Sequence variants of a nanobody against a response regulator receiver protein

The target is a response regulator receiver protein from Pseudomonadota, possibly one domain of it: MMSKQVLYVEDNEDNVYMLSRRLKRKGWEVDVAFTGEDGVKMASDKAYDLILMDLSLPGIDGWQATQILRDKGVATPIIALSAHAMQEHIDQAISAGANDFDSKPVDFTRLLEKMSKLGE

The starting binder is a 120-residue nanobody: QGQLVESGGGLVQPGGSLRLSCADAGDTFSRNAMAWYRQAPGKERELVALISSSGITIYADFVKGRFTISRDNAKSTLYLQMNSLKPEDTAMYYCARFGITGIFSILTYWGQGTRVTVSA

Computed backbone of the complex, before any changes:
């Protein structure tokens, strides 16, 4: 089975460490961007199967990064991640171009199911 | 790039119910976030309800539990169950799909709309 490639855009090193390890154990190849700017550059330069976009990023935030990617024609599926799961935040993420949303702290089983379906 | 075709609108008395349907002829229904919008004469379109690719739902404040958005990915169909209708709900109702086509921006695809009239 071919490995799926995910770009994980997240500024918190502990979150990166924990989630990346779990995803790798499930057969994902994980690249990490620690800022929205780096996330945009990496997703523009390489074809990923999926992007995990934390919304609370330094510099340009995850909503802005998502919008920039879509403005550049990047069609890669995006799951937005946020500790703030209020309707306004979800609406804003979808309106910026995210395909789905999930809350933090991450429920790994739930997130993995969304990733598997969306990255097919 | 399929067309969106809304149906199910009509004339109803206050307190009544309607079920709107939206058939999506496109090939990517299950990956797209979908929404219902409405527009009363002389007003701007406003969000009624939104549903993510995985089924996360968002409702405008005015809905107050009266409407339920749902999707059937096997039939590529979006629904809006509207209960306890009020005269204020009178509007054209539009199905919307969020997606990227052709150029470097997010394009919201709209159907032709279905009319809902709530009058005594």
């Amino acid at each position: 089975m071919m490995s799926k490639q995910v770009l994980y855009v997240e500024d918190n090193e502990d979150n990166v460490y924990m989630l990346s390890r779990r995803l790798k154990r499930k057969g994902w190849e994980v690249d990490v961007a620690f800022t929205g700017e780096d996330g945009v550059k990496m997703a523009s330069d390489k074809a990923y199967d999926l992007i995990l976009m934390d919304l609370s990023l330094p510099g340009i935030d995850g909503w802005q990064a998502t919008q920039i990617l879509r403005d550049k024609g990047v069609a890669t599926p995006i799951i937005a991640l946020s500790a703030h799961a209020m309707q306004e935040h979800i609406d804003q993420a979808i309106s910026a171009g995210a395909n789905d949303f999930d809350s933090k702290p991450v429920d790994f089983t739930r997130l993995l199911e969304k990733m598997s379906k969306l990255g097919e | 790039q399929g067309q969106l075709v809304e149906s199910g609108g009509g004339l109803v008395q206050p307190g009544g119910s309607l079920r709107l349907s939206c058939a999506d002829a496109g090939d990517t229904f299950s990956r797209n976030a979908m929404a219902w919008y409405r527009q009363a004469p002389g007003k701007e379109r406003e969000l009624v309800a939104l549903i993510s690719s995985s089924g996360i739902t968002i409702y405008a404040d005015f809905v107050k539990g009266r409407f339920t958005i749902s999707r059937d990915n096997a039939k590529s169909t979006l629904y809006l169950q509207m209960n306890s209708l009020k005269p204020e709900d009178t509007a054209m109702y539009y199905c919307a799909r969020f997606g990227i086509t052709g150029i470097f921006s997010i394009l919201t695809y709209w159907g032709q709309g279905t009319r809902v009239t709530v009058s005594a």

The site takes in the target helix running through Gln87, Ile90, Asp91 and Ile94, the loop at Asn99, and the strand bearing Asp100 and Phe101. Arg70 and Ala75 lie on one flank, and Lys114, Lys117 and Leu118 on another. Numbering is sequential along each chain and follows no antibody scheme. All structures and outcomes here are computed, with the effect of each edit inferred from how a model rates the predicted interface. Each variant is compared with the template, the best design up to that point.

The first variant changes binder Thr101 to Leu in CDR3, and is predicted to be deleterious. The model cannot place either the starting design or this variant reliably on the target, so there are no contacts to explain the difference.

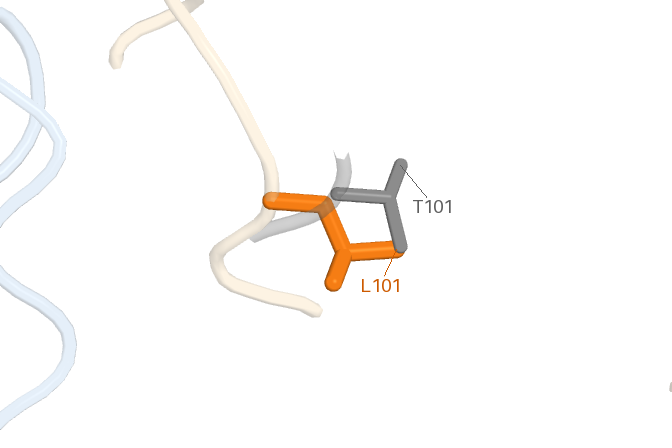
Binder Thr101 to Leu, with the old side chain gray and the new one orange; target residues, blue in the close-ups, are too distant to appear here. Dashes in these pictures mark polar contacts in a single prediction; the text follows the consensus of the predictions, so the two can differ.

Three binder edits come together next, Arg31 to Phe in CDR1, Ile56 to Lys in CDR2 and Phe104 to Lys in CDR3, and predicted affinity rises. The nanobody now settles into a definite pose. Its Phe31 lies against target Lys117, its Lys56 rests on target Phe101 and Ser103 and hydrogen bonds to the serine, and its Lys104 only grazes target Arg70. No single edit can be credited, and all three pass into the template.

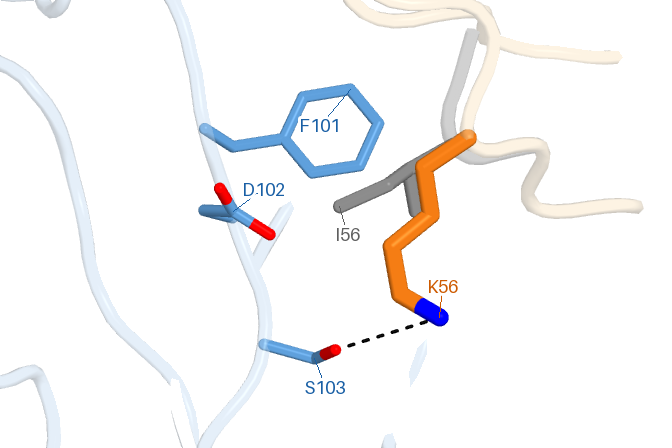
Binder Ile56 to Lys beside target Phe101, Asp102 and Ser103, with the old binder superposed on the new pose.

With Lys56 to Tyr, the binder is much less likely to bind, by the model. The lysine supplies both packing against target Phe101 and a hydrogen bond to target Ser103, whereas the tyrosine variant has no dependable pose. A rigid ring may be unable to follow the path of a slender, flexible chain.

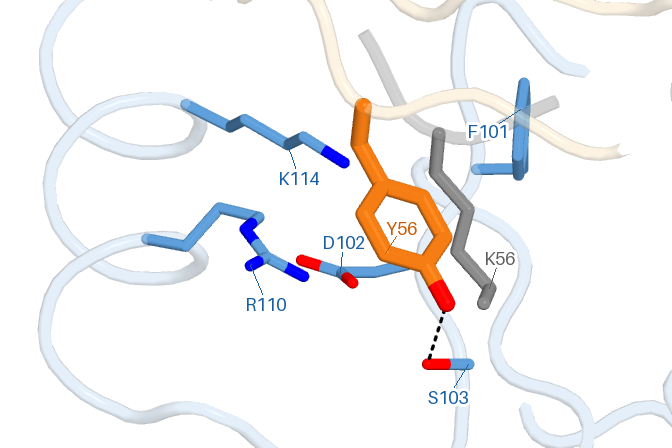
Binder Lys56 to Tyr, with target Phe101, Ser103, Arg110 and Lys114.

Lys56 to Asn, at the same binder position, is far inferior by the score. Again the pose becomes uncertain. Asparagine can hydrogen bond, but it is short and probably lacks the hydrocarbon surface that lysine lays against target Phe101. The template keeps Lys56.

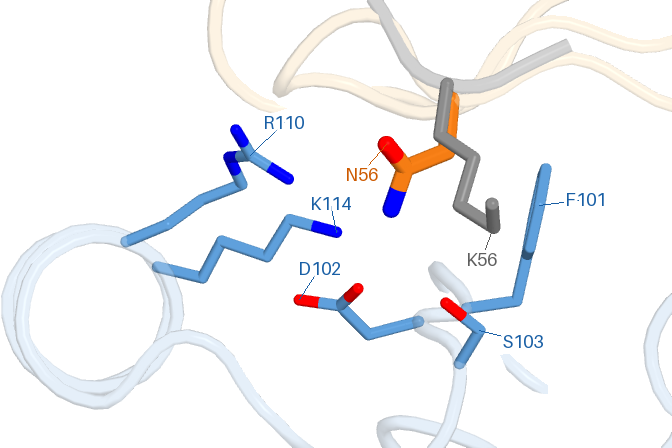
Binder Lys56 to Asn, overlaid on the template's pose near target Phe101, Asp102 and Ser103.

Combining binder Ser53 to Lys, Ile100 to Val and Lys104 to Phe makes predicted affinity fall steeply. In the template, Ser53 of CDR2 hydrogen bonds to target Asp100 through both backbone and side chain. In CDR3, Ile100 sits against target Arg70, Ala75 and Asn99, and Lys104 brushes the same arginine. The variant has no settled position. Losing the serine hydroxyl or trimming the isoleucine could each matter, but the three effects cannot be separated.

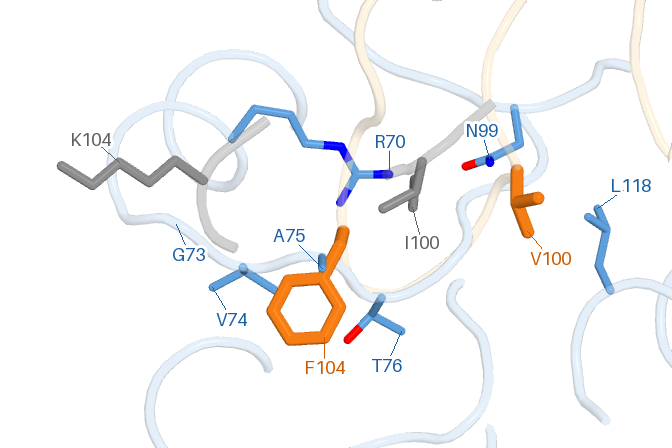
Binder Ile100 to Val and Lys104 to Phe in the template's pose, with target Arg70, Ala75 and Asn99.

The binder pair Phe31 to Lys and Lys56 to Ile is predicted to be beneficial. Where Phe31 leaned on target Lys117, Lys31 lies along target Leu118, hydrogen bonds to the backbone of target Glu120, and uses its own backbone to bond to target Asn99. Ile56, the starting residue, gives up target Ser103 and sits against target Ile90 and Phe101, a natural hydrophobic match.

The whole pose shifts as well. Binder Ala33 leaves target Asn99 and Phe101 for Ile94, binder Leu47 comes away from target Asp91, and binder Ser52 gains packing and a hydrogen bond with target Asp100. The gain may come from either edit or from the rearrangement, and both edits are carried forward.

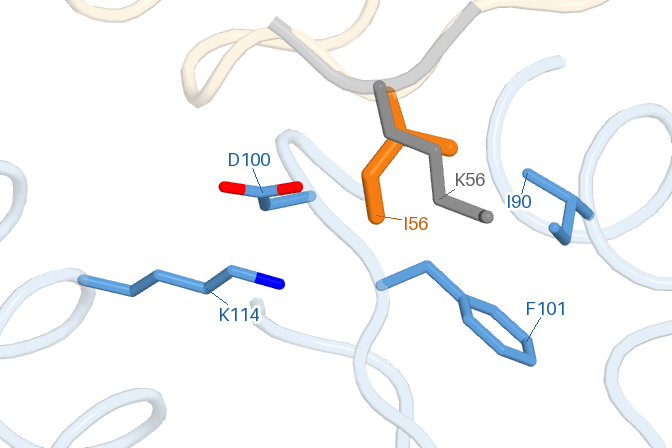
Binder Lys56 to Ile among target Ile90, Asp100, Phe101 and Lys114, with the old binder superposed on the new pose.

Changing binder Ile56 to Phe is predicted to be strongly deleterious. The isoleucine fits against target Ile90 and Phe101, but with phenylalanine the model finds no convincing placement. Taken with the earlier tyrosine, this suggests that hydrophobicity is not enough and that an aromatic ring is a poor shape for the position.

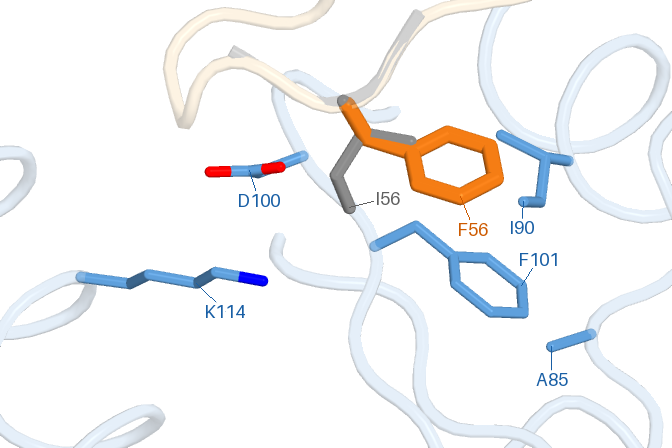
Binder Ile56 to Phe, set in the template's pose beside target Ala85, Ile90 and Phe101.

Binder Ser53 to His brings a large fall in predicted affinity. In the current pose, the serine pairs backbone to backbone with target Asn99, while its hydroxyl bonds to that same backbone and to target Asp100. The histidine variant does not dock reliably, probably because an imidazole is too large to sit where the two chains approach so closely.

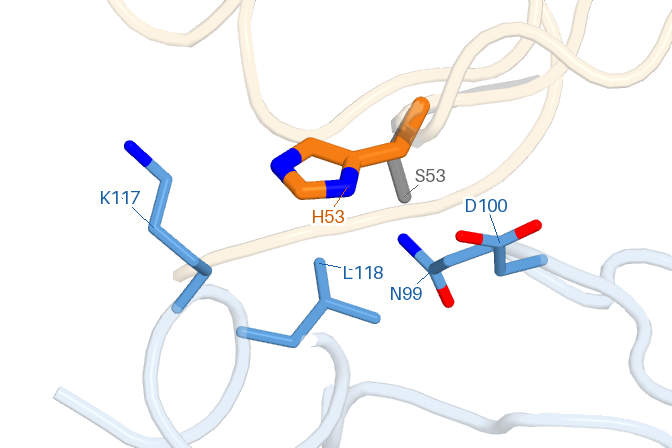
Binder Ser53 to His, with target Asn99, Asp100, Lys117 and Leu118.

In CDR1, Ala33 to Thr leaves the nanobody far less likely to bind, by the model. The alanine methyl touches target Ile94, and with threonine there is no longer a defined complex. The likely reading is that this contact is already snug, with little room for a branched, partly polar side chain.

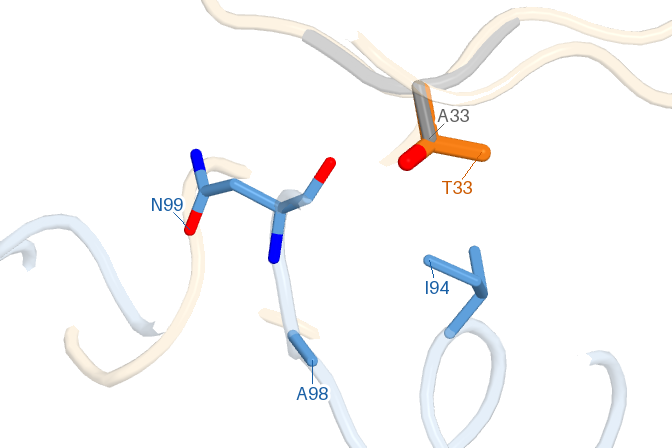
Binder Ala33 to Thr, overlaid on the template's pose near target Ile94, Ala98 and Asn99.

Made on its own, binder Ser53 to Lys is far inferior by the score. A lysine near target Asp100 might look like a ready salt bridge, yet the pose becomes unresolved. The long side chain presumably overshoots, and cannot replace the hydroxyl's short bonds to target Asn99 and Asp100.

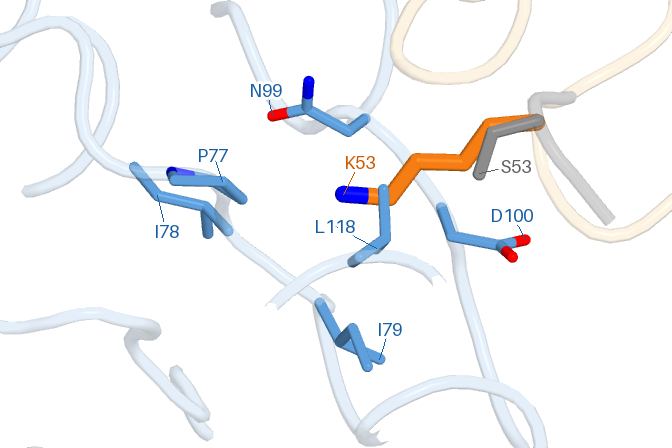
Binder Ser53 to Lys in the template's pose, with target Pro77, Asn99, Asp100 and Leu118.

When binder Lys31 to Asn is paired with Ser53 to Ala, predicted affinity falls. Here the complex holds together. Asn31 keeps the backbone bond to target Asn99 and the contact with target Leu118, but does not reach target Glu120. Ala53 keeps the backbone pairing with target Asn99 and loses the bonds made by the hydroxyl. The penalty is milder than for histidine or lysine at 53, which fits a need for small size, though either edit could account for it.

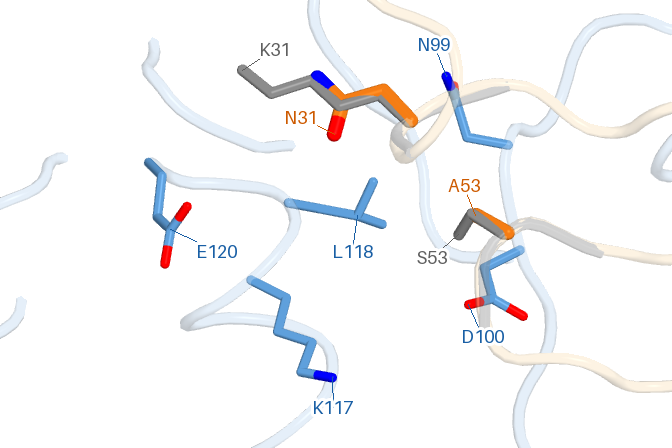
Binder Lys31 to Asn and Ser53 to Ala, with target Asn99, Asp100, Leu118 and Glu120.

The next variant carries binder Ser53 to Lys, Thr101 to Pro and Lys104 to Tyr, and is predicted to be highly deleterious. It cannot be placed with confidence. In the template, Thr101 only skims target Gly73 and Lys104 has no lasting partner, whereas Ser53 is bonded to target Asn99 and Asp100. Since lysine at 53 is very costly alone, this says little about the two CDR3 edits.

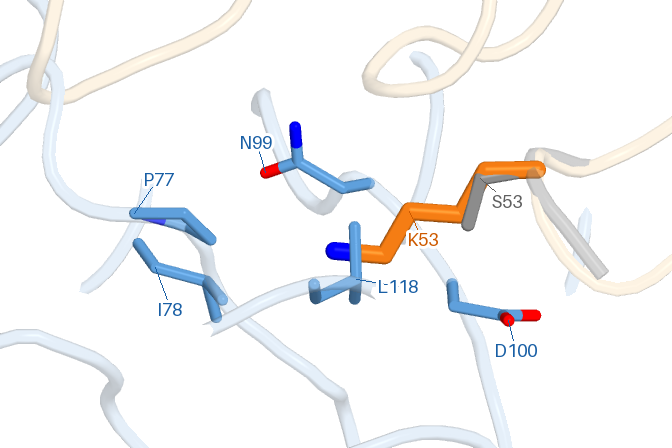
Binder Ser53 to Lys, superposed on the template's pose beside target Pro77, Ile78, Asn99 and Asp100.

With Lys31 to Arg, Ser52 to Gly and Lys104 to Leu, the nanobody is much less likely to bind, by the model. No clear pose emerges. Glycine removes the hydroxyl that Ser52 offers to target Asp100, and arginine may not reproduce the fit of Lys31 at target Leu118 and Glu120. Binder Lys104 has no steady contact to lose, although an indirect effect cannot be excluded.

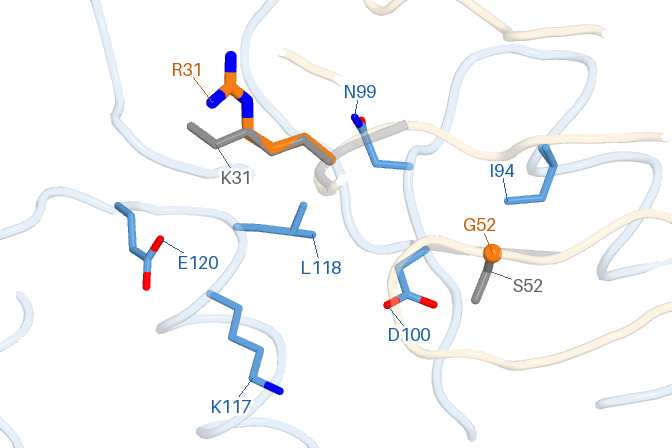
Binder Lys31 to Arg and Ser52 to Gly in the template's pose, with target Asn99, Asp100, Leu118 and Glu120.

Gly99 to Pro, in the binder's CDR3, is superior by the score. Neither residue makes a persistent target contact in this comparison, but nearby binder Thr101 now rests on target Ala75. Proline restricts a backbone that glycine leaves very free, so it may hold the loop in a shape that suits the target. Pro99 joins the template.

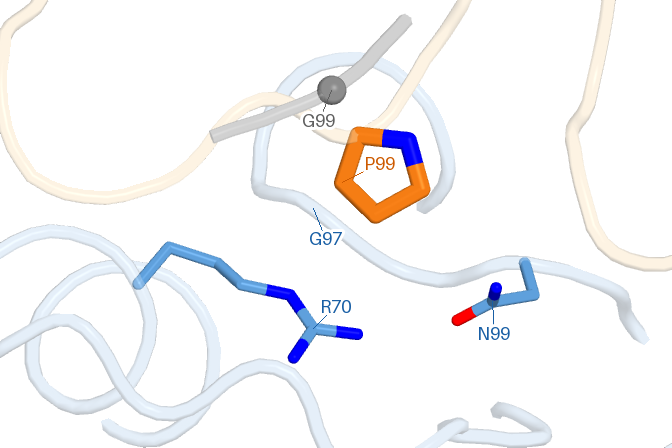
Binder Gly99 to Pro, with target Arg70, Gly97 and Asn99.

Back in CDR2, Ser54 to His lowers predicted affinity sharply. This serine bonds to target Asp100 through backbone and hydroxyl, and lies against target Lys114. With histidine the model loses its hold on the pose, perhaps because the ring crowds the loop away from the carboxylate.

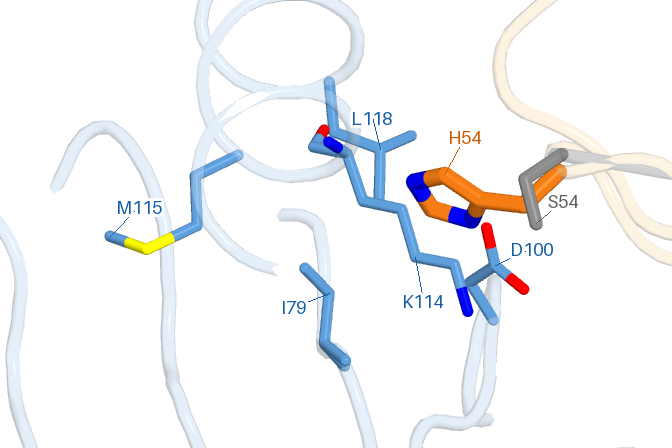
Binder Ser54 to His, overlaid on the template's pose near target Asp100, Lys114 and Leu118.

Binder Ser54 to His together with Ile58 to His is far inferior by the score. Besides disturbing the bonds to target Asp100, this replaces a CDR2 isoleucine that lies across target Gln87, Ile90 and Asp91, and the docking is again uncertain. The second histidine does not rescue the first, and its own effect is unknown.

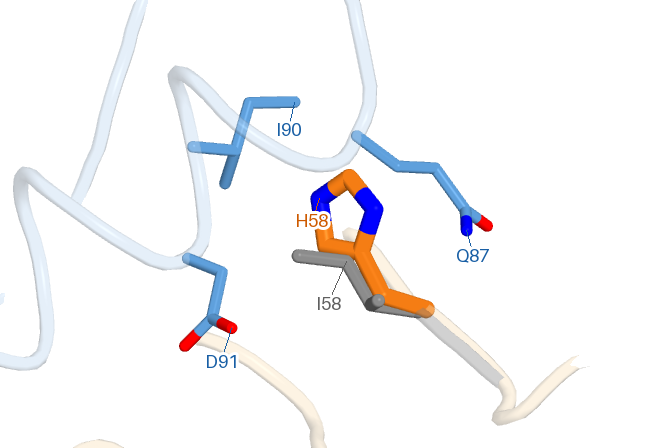
Binder Ile58 to His in the template's pose, facing target Gln87, Ile90 and Asp91.

Binder Thr101 to Leu is now made on the current template, and is predicted to be beneficial. Threonine touches only target Ala75, while leucine reaches target Arg70 as well, plausibly using the hydrocarbon part of the arginine as a packing surface. Binder Lys31 also gains a hydrogen bond to the backbone of target Leu118. The same edit was unfavorable in the starting design, which suggests that it helps only once the loop is positioned against the target. Leu101 is kept.

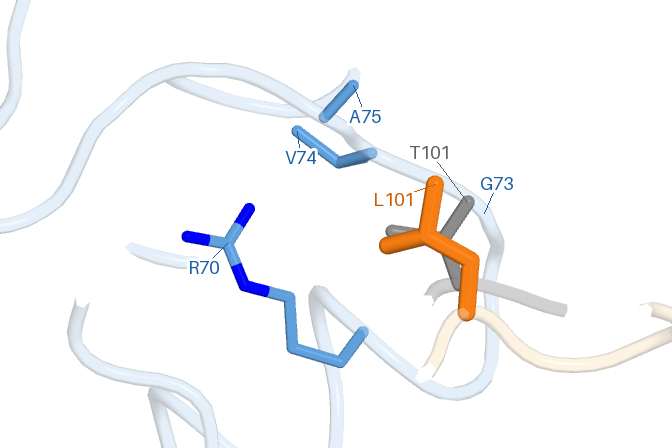
Binder Thr101 to Leu, with target Arg70, Gly73, Val74 and Ala75.

Pairing binder Ser54 to Tyr with Ile58 to Glu is predicted to be severely deleterious. The variant has no reliable placement. Tyrosine puts a large ring where the serine bonds to target Asp100, and glutamate trades hydrophobic contact with target Ile90 for a negative charge near target Asp91. Either could be responsible.

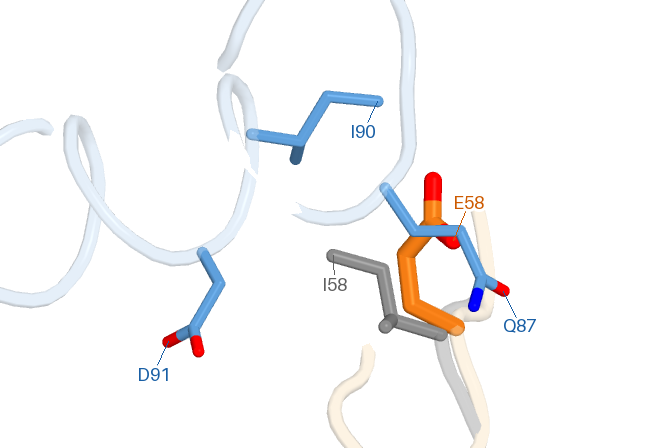
Binder Ile58 to Glu, superposed on the template's pose beside target Gln87, Ile90 and Asp91.

With binder Ser54 to Gly, predicted affinity falls a long way. The complex is still defined, and glycine keeps the backbone bond to target Asp100, but the hydroxyl bond and the contact with target Lys114 are gone. Neighboring binder Ser53 also loses its bond to target Asp100. Crowding cannot explain this result, so the serine side chain itself appears to matter, perhaps also by keeping the turn ordered.

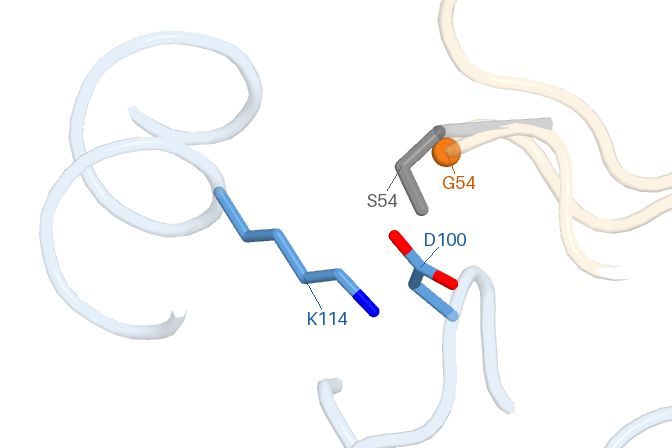
Binder Ser54 to Gly, with target Asp100 and Lys114.

The best design overall carries Arg31 to Lys, Gly99 to Pro, Thr101 to Leu and Phe104 to Lys. It is far superior to the start by the score, and its interface is predicted with confidence.

Its sequence is: QGQLVESGGGLVQPGGSLRLSCADAGDTFSKNAMAWYRQAPGKERELVALISSSGITIYADFVKGRFTISRDNAKSTLYLQMNSLKPEDTAMYYCARFPILGIKSILTYWGQGTRVTVSA

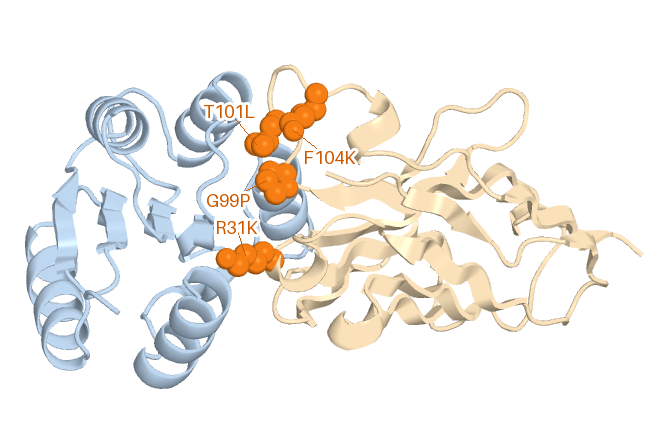
The final complex, with the target pale blue, the binder pale orange and the side chains that differ from the start as orange spheres.

Above all, the predictions favor a tight turn of small hydrogen bond donors around target Asp100. Binder Ser52, Ser53 and Ser54 each bond to that carboxylate, and Ser53 also pairs with the backbone of target Asn99. Serine is preferred over everything tried at these positions, with the clearest evidence at 53 and 54.

Beside this polar center, they favor closely fitted hydrophobic side chains. Binder Ala33, Leu50 and Phe98 gather on target Ile94, binder Ile56 covers target Ile90 and Phe101, and binder Ile58 lies along the helix, where the backbone of binder Tyr59 bonds to target Gln87. On one flank, lysine suits binder position 31, reaching the target backbone at Leu118 and Glu120. On the other, the model prefers proline at binder position 99 and leucine at 101. In the final complex the proline touches target Arg70 and Gly97, the leucine covers target Arg70 and Ala75, and binder Gly102 pairs with that arginine's backbone. Binder Lys104 is present in every well-placed design, but it makes no final contact and is never edited alone, so its role remains open.

The changes to avoid, by these predictions, are bulky side chains at binder positions 53 and 54, loss of the serine hydroxyls, an aromatic or short polar residue at 56, and even the modest step up to threonine at 33.